Side-chain replacements in a nanobody against 4a-hydroxytetrahydrobiopterin dehydratase

The starting design was a 112-residue nanobody set against a largely helical surface of a protostome 4a-hydroxytetrahydrobiopterin dehydratase. All structures and effects on binding described here were computed, and none was tested experimentally.

Target sequence: MSLFINRDYLRLLKLFHPLKSSRLNKHSSALTTNLTKKKMRAKLEGDQRNDTLKQLDTSGWKLVDDRDALSKTFLFKDFNQAFGFMTRVALLAEKLDHHPEWFNVYNKVQVTLSTHDLNGLSTYDSQMAQFMDQCASGTKENNK

Starting nanobody: EVQLVESGGGLVQAGGSLRLSCVASGIDVELLDAAWYRQPPGNERDWVATIIDDFILYADSVKGRFTVSRDNAKNTLYLQMNSLEPEDTATYYCWDIIEGIWGQGTLVTVSS

Folding the sequences together gives this model.
Amino acid sequence: MSLFINRDYLRLLKLFHPLKSSRLNKHSSALTTNLTKKKMRAKLEGDQRNDTLKQLDTSGWKLVDDRDALSKTFLFKDFNQAFGFMTRVALLAEKLDHHPEWFNVYNKVQVTLSTHDLNGLSTYDSQMAQFMDQCASGTKENNK
Amino acid sequence: EVQLVESGGGLVQAGGSLRLSCVASGIDVELLDAAWYRQPPGNERDWVATIIDDFILYADSVKGRFTVSRDNAKNTLYLQMNSLEPEDTATYYCWDIIEGIWGQGTLVTVSS
């Protein structure tokens, strides 16, 4: 099973990409884009699932005991770093229309990723997990 | 329909510079949310940089030496690589984060 975002999805994103320049695509419908996007998501199955879960486990993502979901807790230096992490993650979350279940207290962000309408993990959960790891890693350079 | 074609790789001495190009078709590069990855010989693919709109993240190993940019006139995403080290030797790929489309890659070899 391959990770799948196809050309029809790109055409819809290009036409209905409301977060891009206002000079280009003022005519898009966010609702129509959202419905199409949800139908195009691929559930993680088979070898793709196993390889994906193995890779994410090395960066600290764990399966939740009672549902098909990924969980990770991020710890930062302070609240500003934790909140900055969340706002950066929001960039991809809005583009995918795929938002994490998360809880923040001070420097801690507890995250759970799952795709509710597929009743399990999808390619969007793995993309979000990878991006969250990138956001957390990229923040460390600002320790100057 | 979306296609990404990398170029600009080659042999370079340590301390040198290269600029990689990722030419997009089927999408305006201004709208392209993308990442650069690299695969060193015999190793797994490593994340290099991510650009979403104007927000750019870099891996710690390249921060300060590599820069991502867009050229809308040429519909191209660039990776400017400065102060190259032998450890930067790899095949470099651009990746459309939304569509999940990879380019074919371009080989960079950094000699000591």

Residues are numbered sequentially along each chain, without an antibody numbering scheme. The nanobody's CDR1 loop (including Glu30 to Asp33) met target Lys20 and Lys95. CDR2 (Thr50 to Tyr58) covered a hydrophobic patch around target Leu91, Leu92 and Phe131, while CDR3 (including Ile97 to Gly100) reached target Lys95 and Gln127. Framework residues Tyr37 and Trp47 contacted target Gln134.

Each variant was compared with the baseline, the best design up to that point. Below, replaced residues belong to the nanobody and their contact partners to the target.

The first variant combined p.Thr50Val and p.Phe55Tyr. Thr50 had packed against Phe131 and hydrogen-bonded to Gln134, while Phe55 lay on Arg88 and Leu91. Predicted binding worsened sharply, and no reliable pose emerged. Valine lacks threonine's hydroxyl and tyrosine adds one beside a hydrophobic patch, so either could have been responsible.

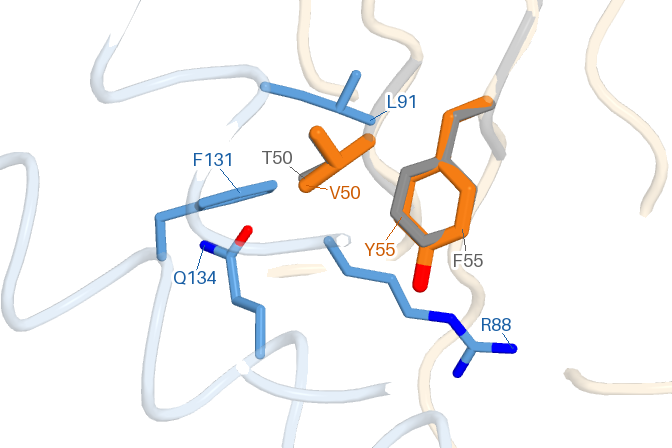
The p.Thr50Val and p.Phe55Tyr replacements overlaid on the baseline pose near Arg88, Leu91, Phe131 and Gln134, with old side chains gray, new ones orange and target residues blue. Dashes in these pictures mark polar contacts in a single prediction; the text counts only contacts that most of the models share.

The replacements p.Gly26Asp and p.Tyr58Thr altered residues without steady target contacts. Set against the baseline, the variant's predicted binding was far inferior, and its position was uncertain. Contacts did not explain this, although altered loop shapes might.

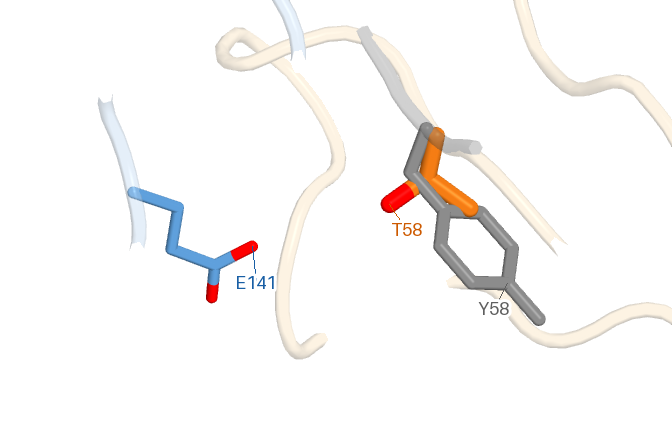
The p.Tyr58Thr replacement overlaid on the baseline pose, with target Glu141.

Next, p.Phe55Met changed the residue on Arg88 and Leu91, and p.Glu99Ile one without a steady partner. Swapped into the baseline, they boosted predicted binding, and both were carried forward. The pose shifted: Met55 kept both contacts and added Phe131, while Ile99 grazed Met40. Flexible methionine may have fitted the patch better, but removing the glutamate's charge could also have helped.

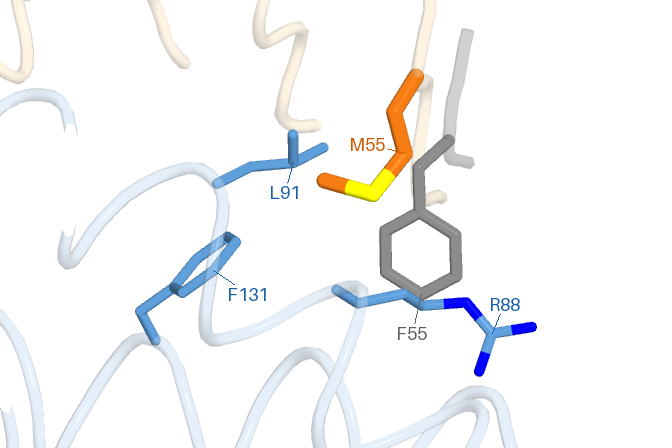
The p.Phe55Met replacement with target Arg88, Leu91 and Phe131.

In this new baseline, Asp53 formed a salt bridge with Lys95, and Leu57 packed against Phe131, Gln134 and Cys135. With p.Asp53Asn and p.Leu57Tyr, the modeled hold on the target was much weaker, with no dependable pose. Asparagine cannot supply the charge, and tyrosine may have been too bulky.

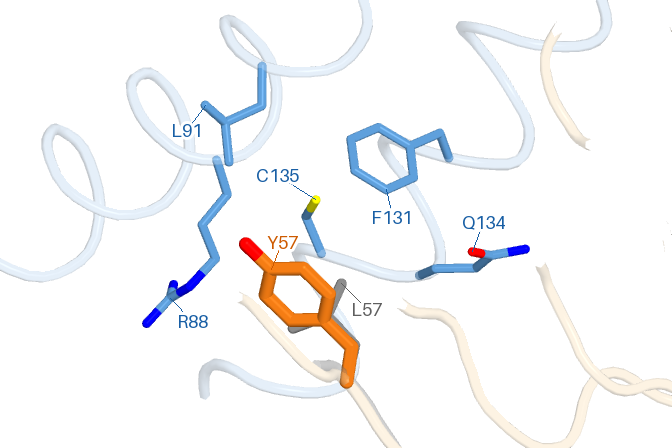
The p.Leu57Tyr replacement overlaid on the baseline pose near target Phe131, Gln134 and Cys135.

The pair p.Asp33Val and p.Asp54Trp changed the other salt-bridge partner of Lys95 and an aspartate with no steady contact. The prediction amounted to a setback. In a shifted pose, Val33 still packed against Lys95, and Trp54 only brushed Leu91. That packing probably could not make up for the lost charge pair.

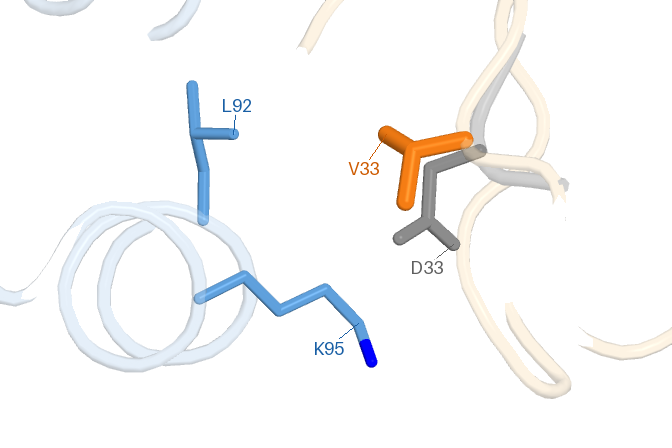
The p.Asp33Val replacement near target Leu92 and Lys95, with the baseline overlaid on the new pose.

Another variant paired p.Glu30Ile, at a position by then lacking steady contacts, with p.Asp33Glu, at the Lys95 salt bridge. As a result, much predicted affinity was lost, and no convincing pose remained. Glutamate preserves the charge, so its extra length may have mattered, unless Ile30 was the cause.

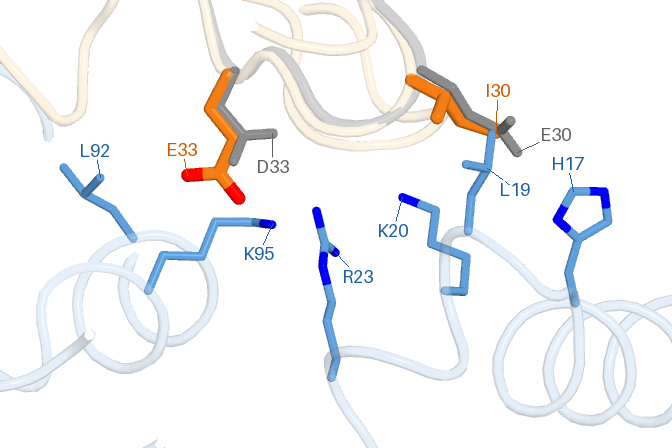
The p.Glu30Ile and p.Asp33Glu replacements overlaid on the baseline pose near target Lys20, Arg23 and Lys95.

The replacements p.Thr50Ser and p.Ile98Lys affected residues lying on Phe131 and Lys95, respectively. Predicted binding worsened, and the pose moved. Ser50 retained the hydrogen bond to Gln134 but lost the Phe131 packing, consistent with its missing methyl group. Lys98 still lay against Lys95, where the like charges probably repelled.

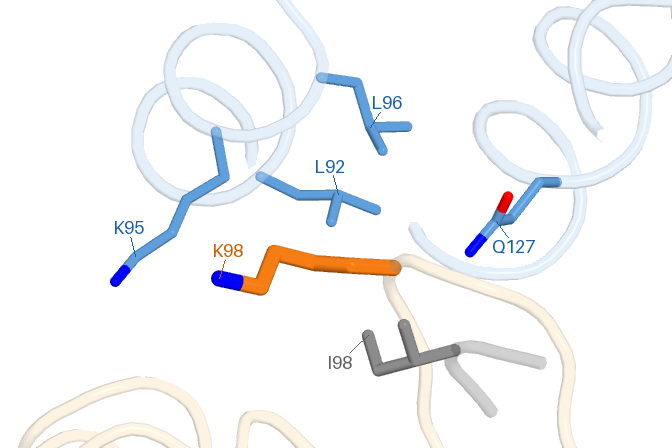
The p.Ile98Lys replacement with target Leu92, Lys95, Leu96 and Gln127.

Next came p.Asp54Phe, at a position without steady contacts, and p.Ile97Leu, where isoleucine packed against Leu92 and its backbone hydrogen-bonded to Gln127. Predicted binding was essentially indistinguishable from that of the baseline, which was retained. Despite a shifted pose, Leu97 kept both interactions, Phe54 found no partner, and the nanobody's Ile52 gained contact with Leu91. A similar aliphatic side chain apparently sufficed at position 97.

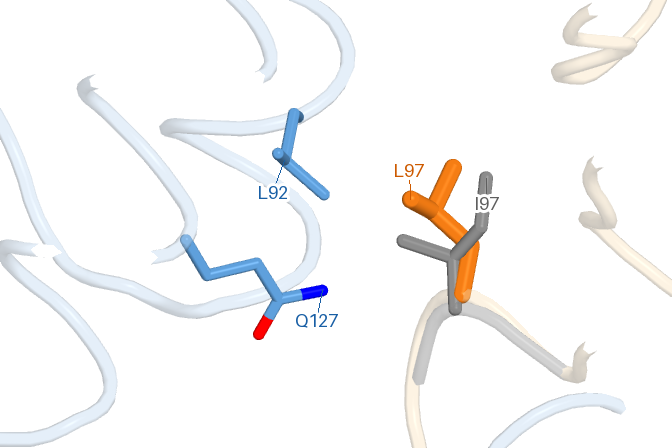
The p.Ile97Leu replacement near target Leu92 and Gln127, with the baseline overlaid on the new pose.

The pair p.Ile98Ala and p.Ile99Ser shortened the side chains resting on Lys95 and grazing Met40. These changes impaired modeled binding. In the altered pose, Ala98 made only glancing contacts with Met40, Leu96, Tyr124 and Gln127, while Ser99 brushed Met40. The smaller residues probably buried too little hydrophobic surface.

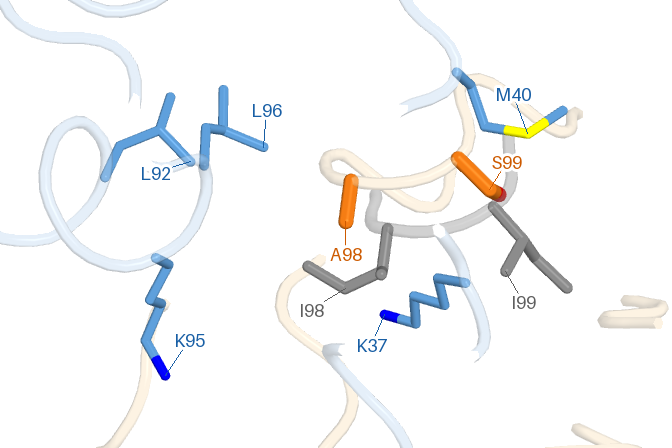
The p.Ile98Ala and p.Ile99Ser replacements with target Met40, Lys95 and Leu96.

The replacements p.Thr50Asn and p.Leu57Asp changed two residues contacting both Phe131 and Gln134. The variant's predicted hold was far weaker, and it could not be placed reliably. An amide and a carboxylate would be costly to bury against the phenylalanine ring.

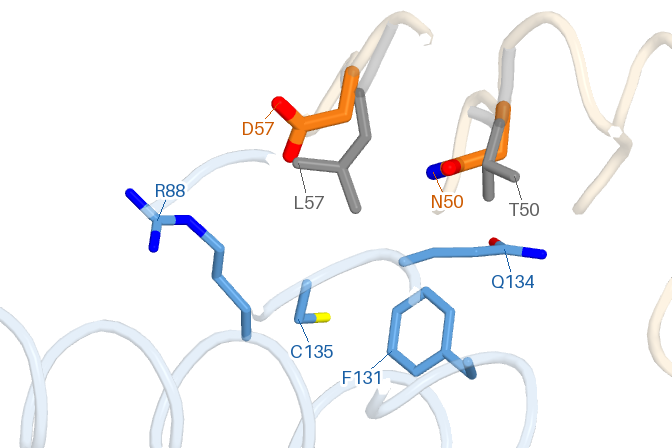
The p.Thr50Asn and p.Leu57Asp replacements overlaid on the baseline pose near target Phe131, Gln134 and Cys135.

In another variant, p.Asp28Glu changed a residue without steady contacts and p.Asp53Ile a salt-bridge partner of Lys95. The computed result was a setback. The pose shifted, Glu28 remained unengaged, and Ile53 merely packed against Lys95. Loss of the salt bridge was the likelier explanation.

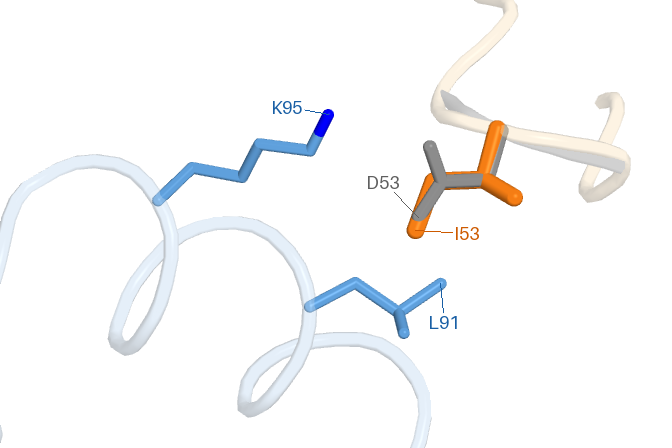
The p.Asp53Ile replacement near target Leu91 and Lys95, with the baseline overlaid on the new pose.

The pair p.Leu31Phe and p.Ile98Phe replaced a leucine that no longer had a steady partner and the isoleucine on Lys95. Predicted affinity fell steeply. Phe31 reached Ser29, and Phe98 lay on Lys95 and Leu96, but the pose changed and the nanobody's Ile97 lost its packing against Leu92. The rings may have displaced CDR3 from a better fit.

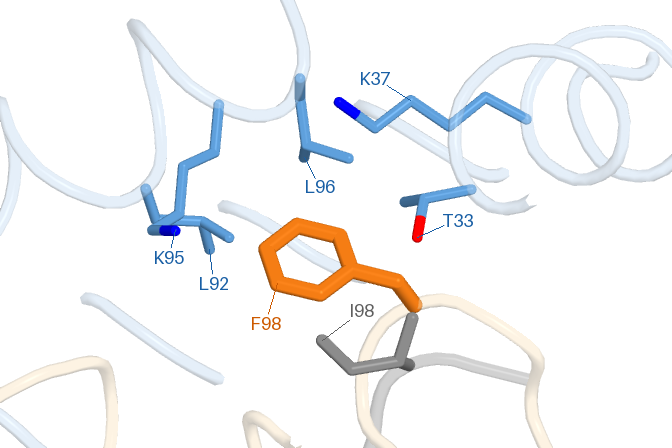
The p.Ile98Phe replacement with target Leu92, Lys95 and Leu96.

The replacements p.Ile98Ser and p.Ile99Glu revisited the isoleucines beside Lys95 and Met40. Modeled binding worsened greatly, leaving no trustworthy pose. Making both residues polar probably deprived the loop of useful hydrophobic surface.

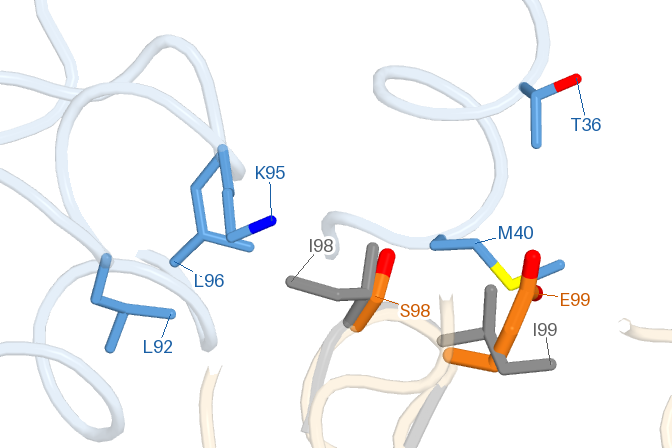
The p.Ile98Ser and p.Ile99Glu replacements overlaid on the baseline pose near target Met40, Lys95 and Leu96.

Both p.Asp33Asn and p.Ile98Val changed residues that touched Lys95. Against the baseline, predicted binding was far inferior, and the pose was unresolved. Neutralizing Asp33 would remove a salt bridge, a plausible cause, although the effect of the shorter valine could not be separated.

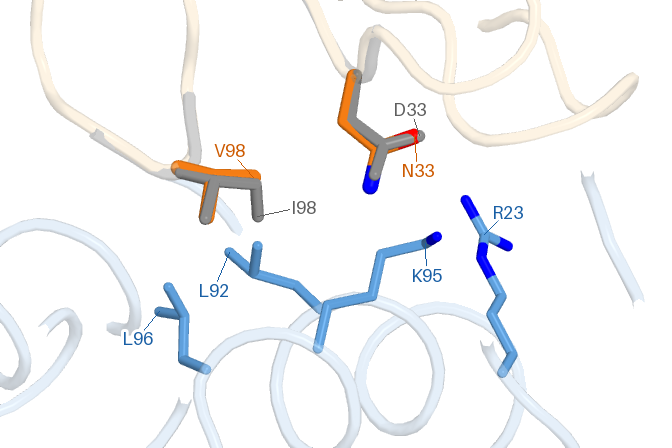
The p.Asp33Asn and p.Ile98Val replacements overlaid on the baseline pose near target Leu92, Lys95 and Leu96.

The pair p.Leu57Trp and p.Ile99Phe enlarged the leucine on Phe131, Gln134 and Cys135 and the isoleucine near Met40. Together they severely impaired predicted binding, and no clear pose was found. As with tyrosine, a large ring may not have fitted at position 57, though Phe99 could have contributed.

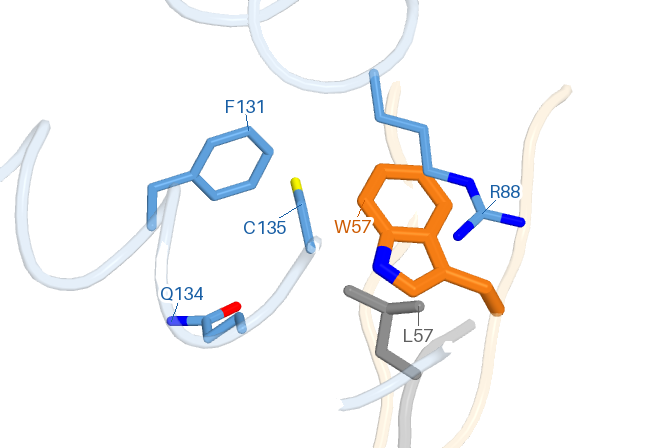
The p.Leu57Trp replacement with target Arg88, Phe131, Gln134 and Cys135.

Next, p.Ile98Val, at the Lys95 contact, was combined with p.Gly100Leu, at a position without a steady partner. The modeled hold was stronger, and this variant became the baseline. In a shifted pose, Val98 packed against Lys37 and Leu96 and formed a backbone hydrogen bond to Tyr124, while Leu100 packed against that tyrosine. The pair apparently gave CDR3 a broader footing, though neither replacement was tested alone. Valine's compatibility here also pointed toward p.Asp33Asn as the earlier liability.

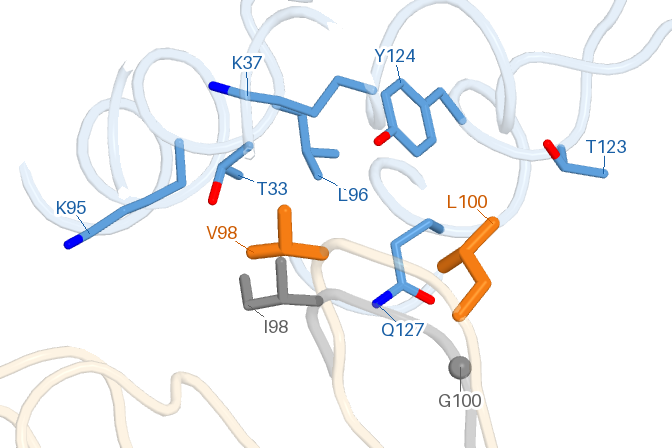
The p.Ile98Val and p.Gly100Leu replacements with target Lys37, Leu96 and Tyr124.

The replacements p.Asp33Phe and p.Thr50Ala changed a salt-bridge partner of Lys95 and the threonine contacting Phe131 and Gln134. The prediction was a major setback, without a credible pose. Neither new side chain could reproduce its predecessor's polar interaction.

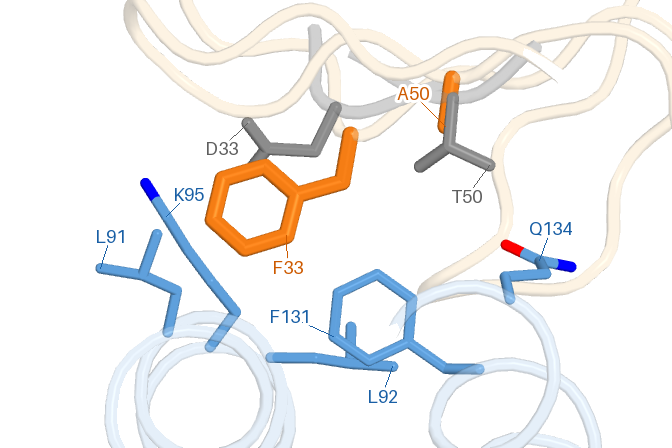
The p.Asp33Phe and p.Thr50Ala replacements overlaid on the baseline pose near target Lys95, Phe131 and Gln134.

The pair p.Leu31Trp and p.Ile97Asn changed a leucine that now grazed Ser29 and the isoleucine contacting Leu92 and Gln127. Predicted affinity was greatly reduced, and placement was uncertain. Asparagine would be a poor partner for Leu92, and tryptophan may have crowded CDR1.

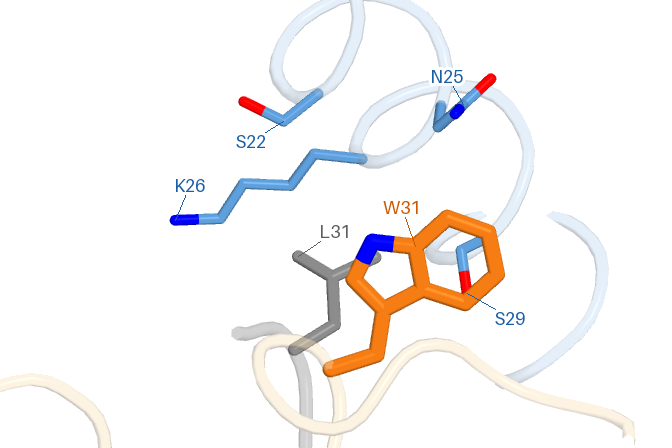
The p.Leu31Trp replacement overlaid on the baseline pose near target Asn25, Lys26 and Ser29.

The best design therefore carried p.Phe55Met, p.Ile98Val, p.Glu99Ile and p.Gly100Leu. It was predicted to bind far better than the starting nanobody, with moderate confidence in the modeled interface.

Final nanobody: EVQLVESGGGLVQAGGSLRLSCVASGIDVELLDAAWYRQPPGNERDWVATIIDDMILYADSVKGRFTVSRDNAKNTLYLQMNSLEPEDTATYYCWDIVILIWGQGTLVTVSS

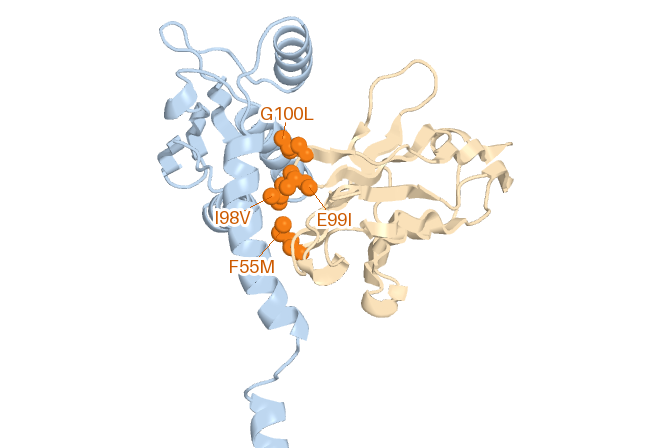
The final complex, with the target pale blue, the nanobody pale orange and side chains differing from the start shown as orange spheres.

Although replacements were always made in pairs, recurring patterns emerged. The predictions favored aspartates at nanobody positions 33 and 53, both paired with target Lys95, and threonine at 50, which packed against target Phe131 and hydrogen-bonded to Gln134. Framework Tyr37 and Trp47, never varied, also hydrogen-bonded to that glutamine. The target's patch of Leu91, Leu92, Phe131 and Cys135 suited nonaromatic hydrophobic side chains: Ile52, Met55, Leu57, and isoleucine or leucine at 97. The favored CDR3 continued with Val98 against target Lys37 and Leu96, Ile99 against Thr36, and Leu100 against Tyr124, with backbone hydrogen bonds to Gln127 and Tyr124. The predictions argued against losing either aspartate, placing positive charge beside target Lys95, introducing large rings at nanobody positions 31, 57 or 98, and putting very small or polar residues at the hydrophobic contacts.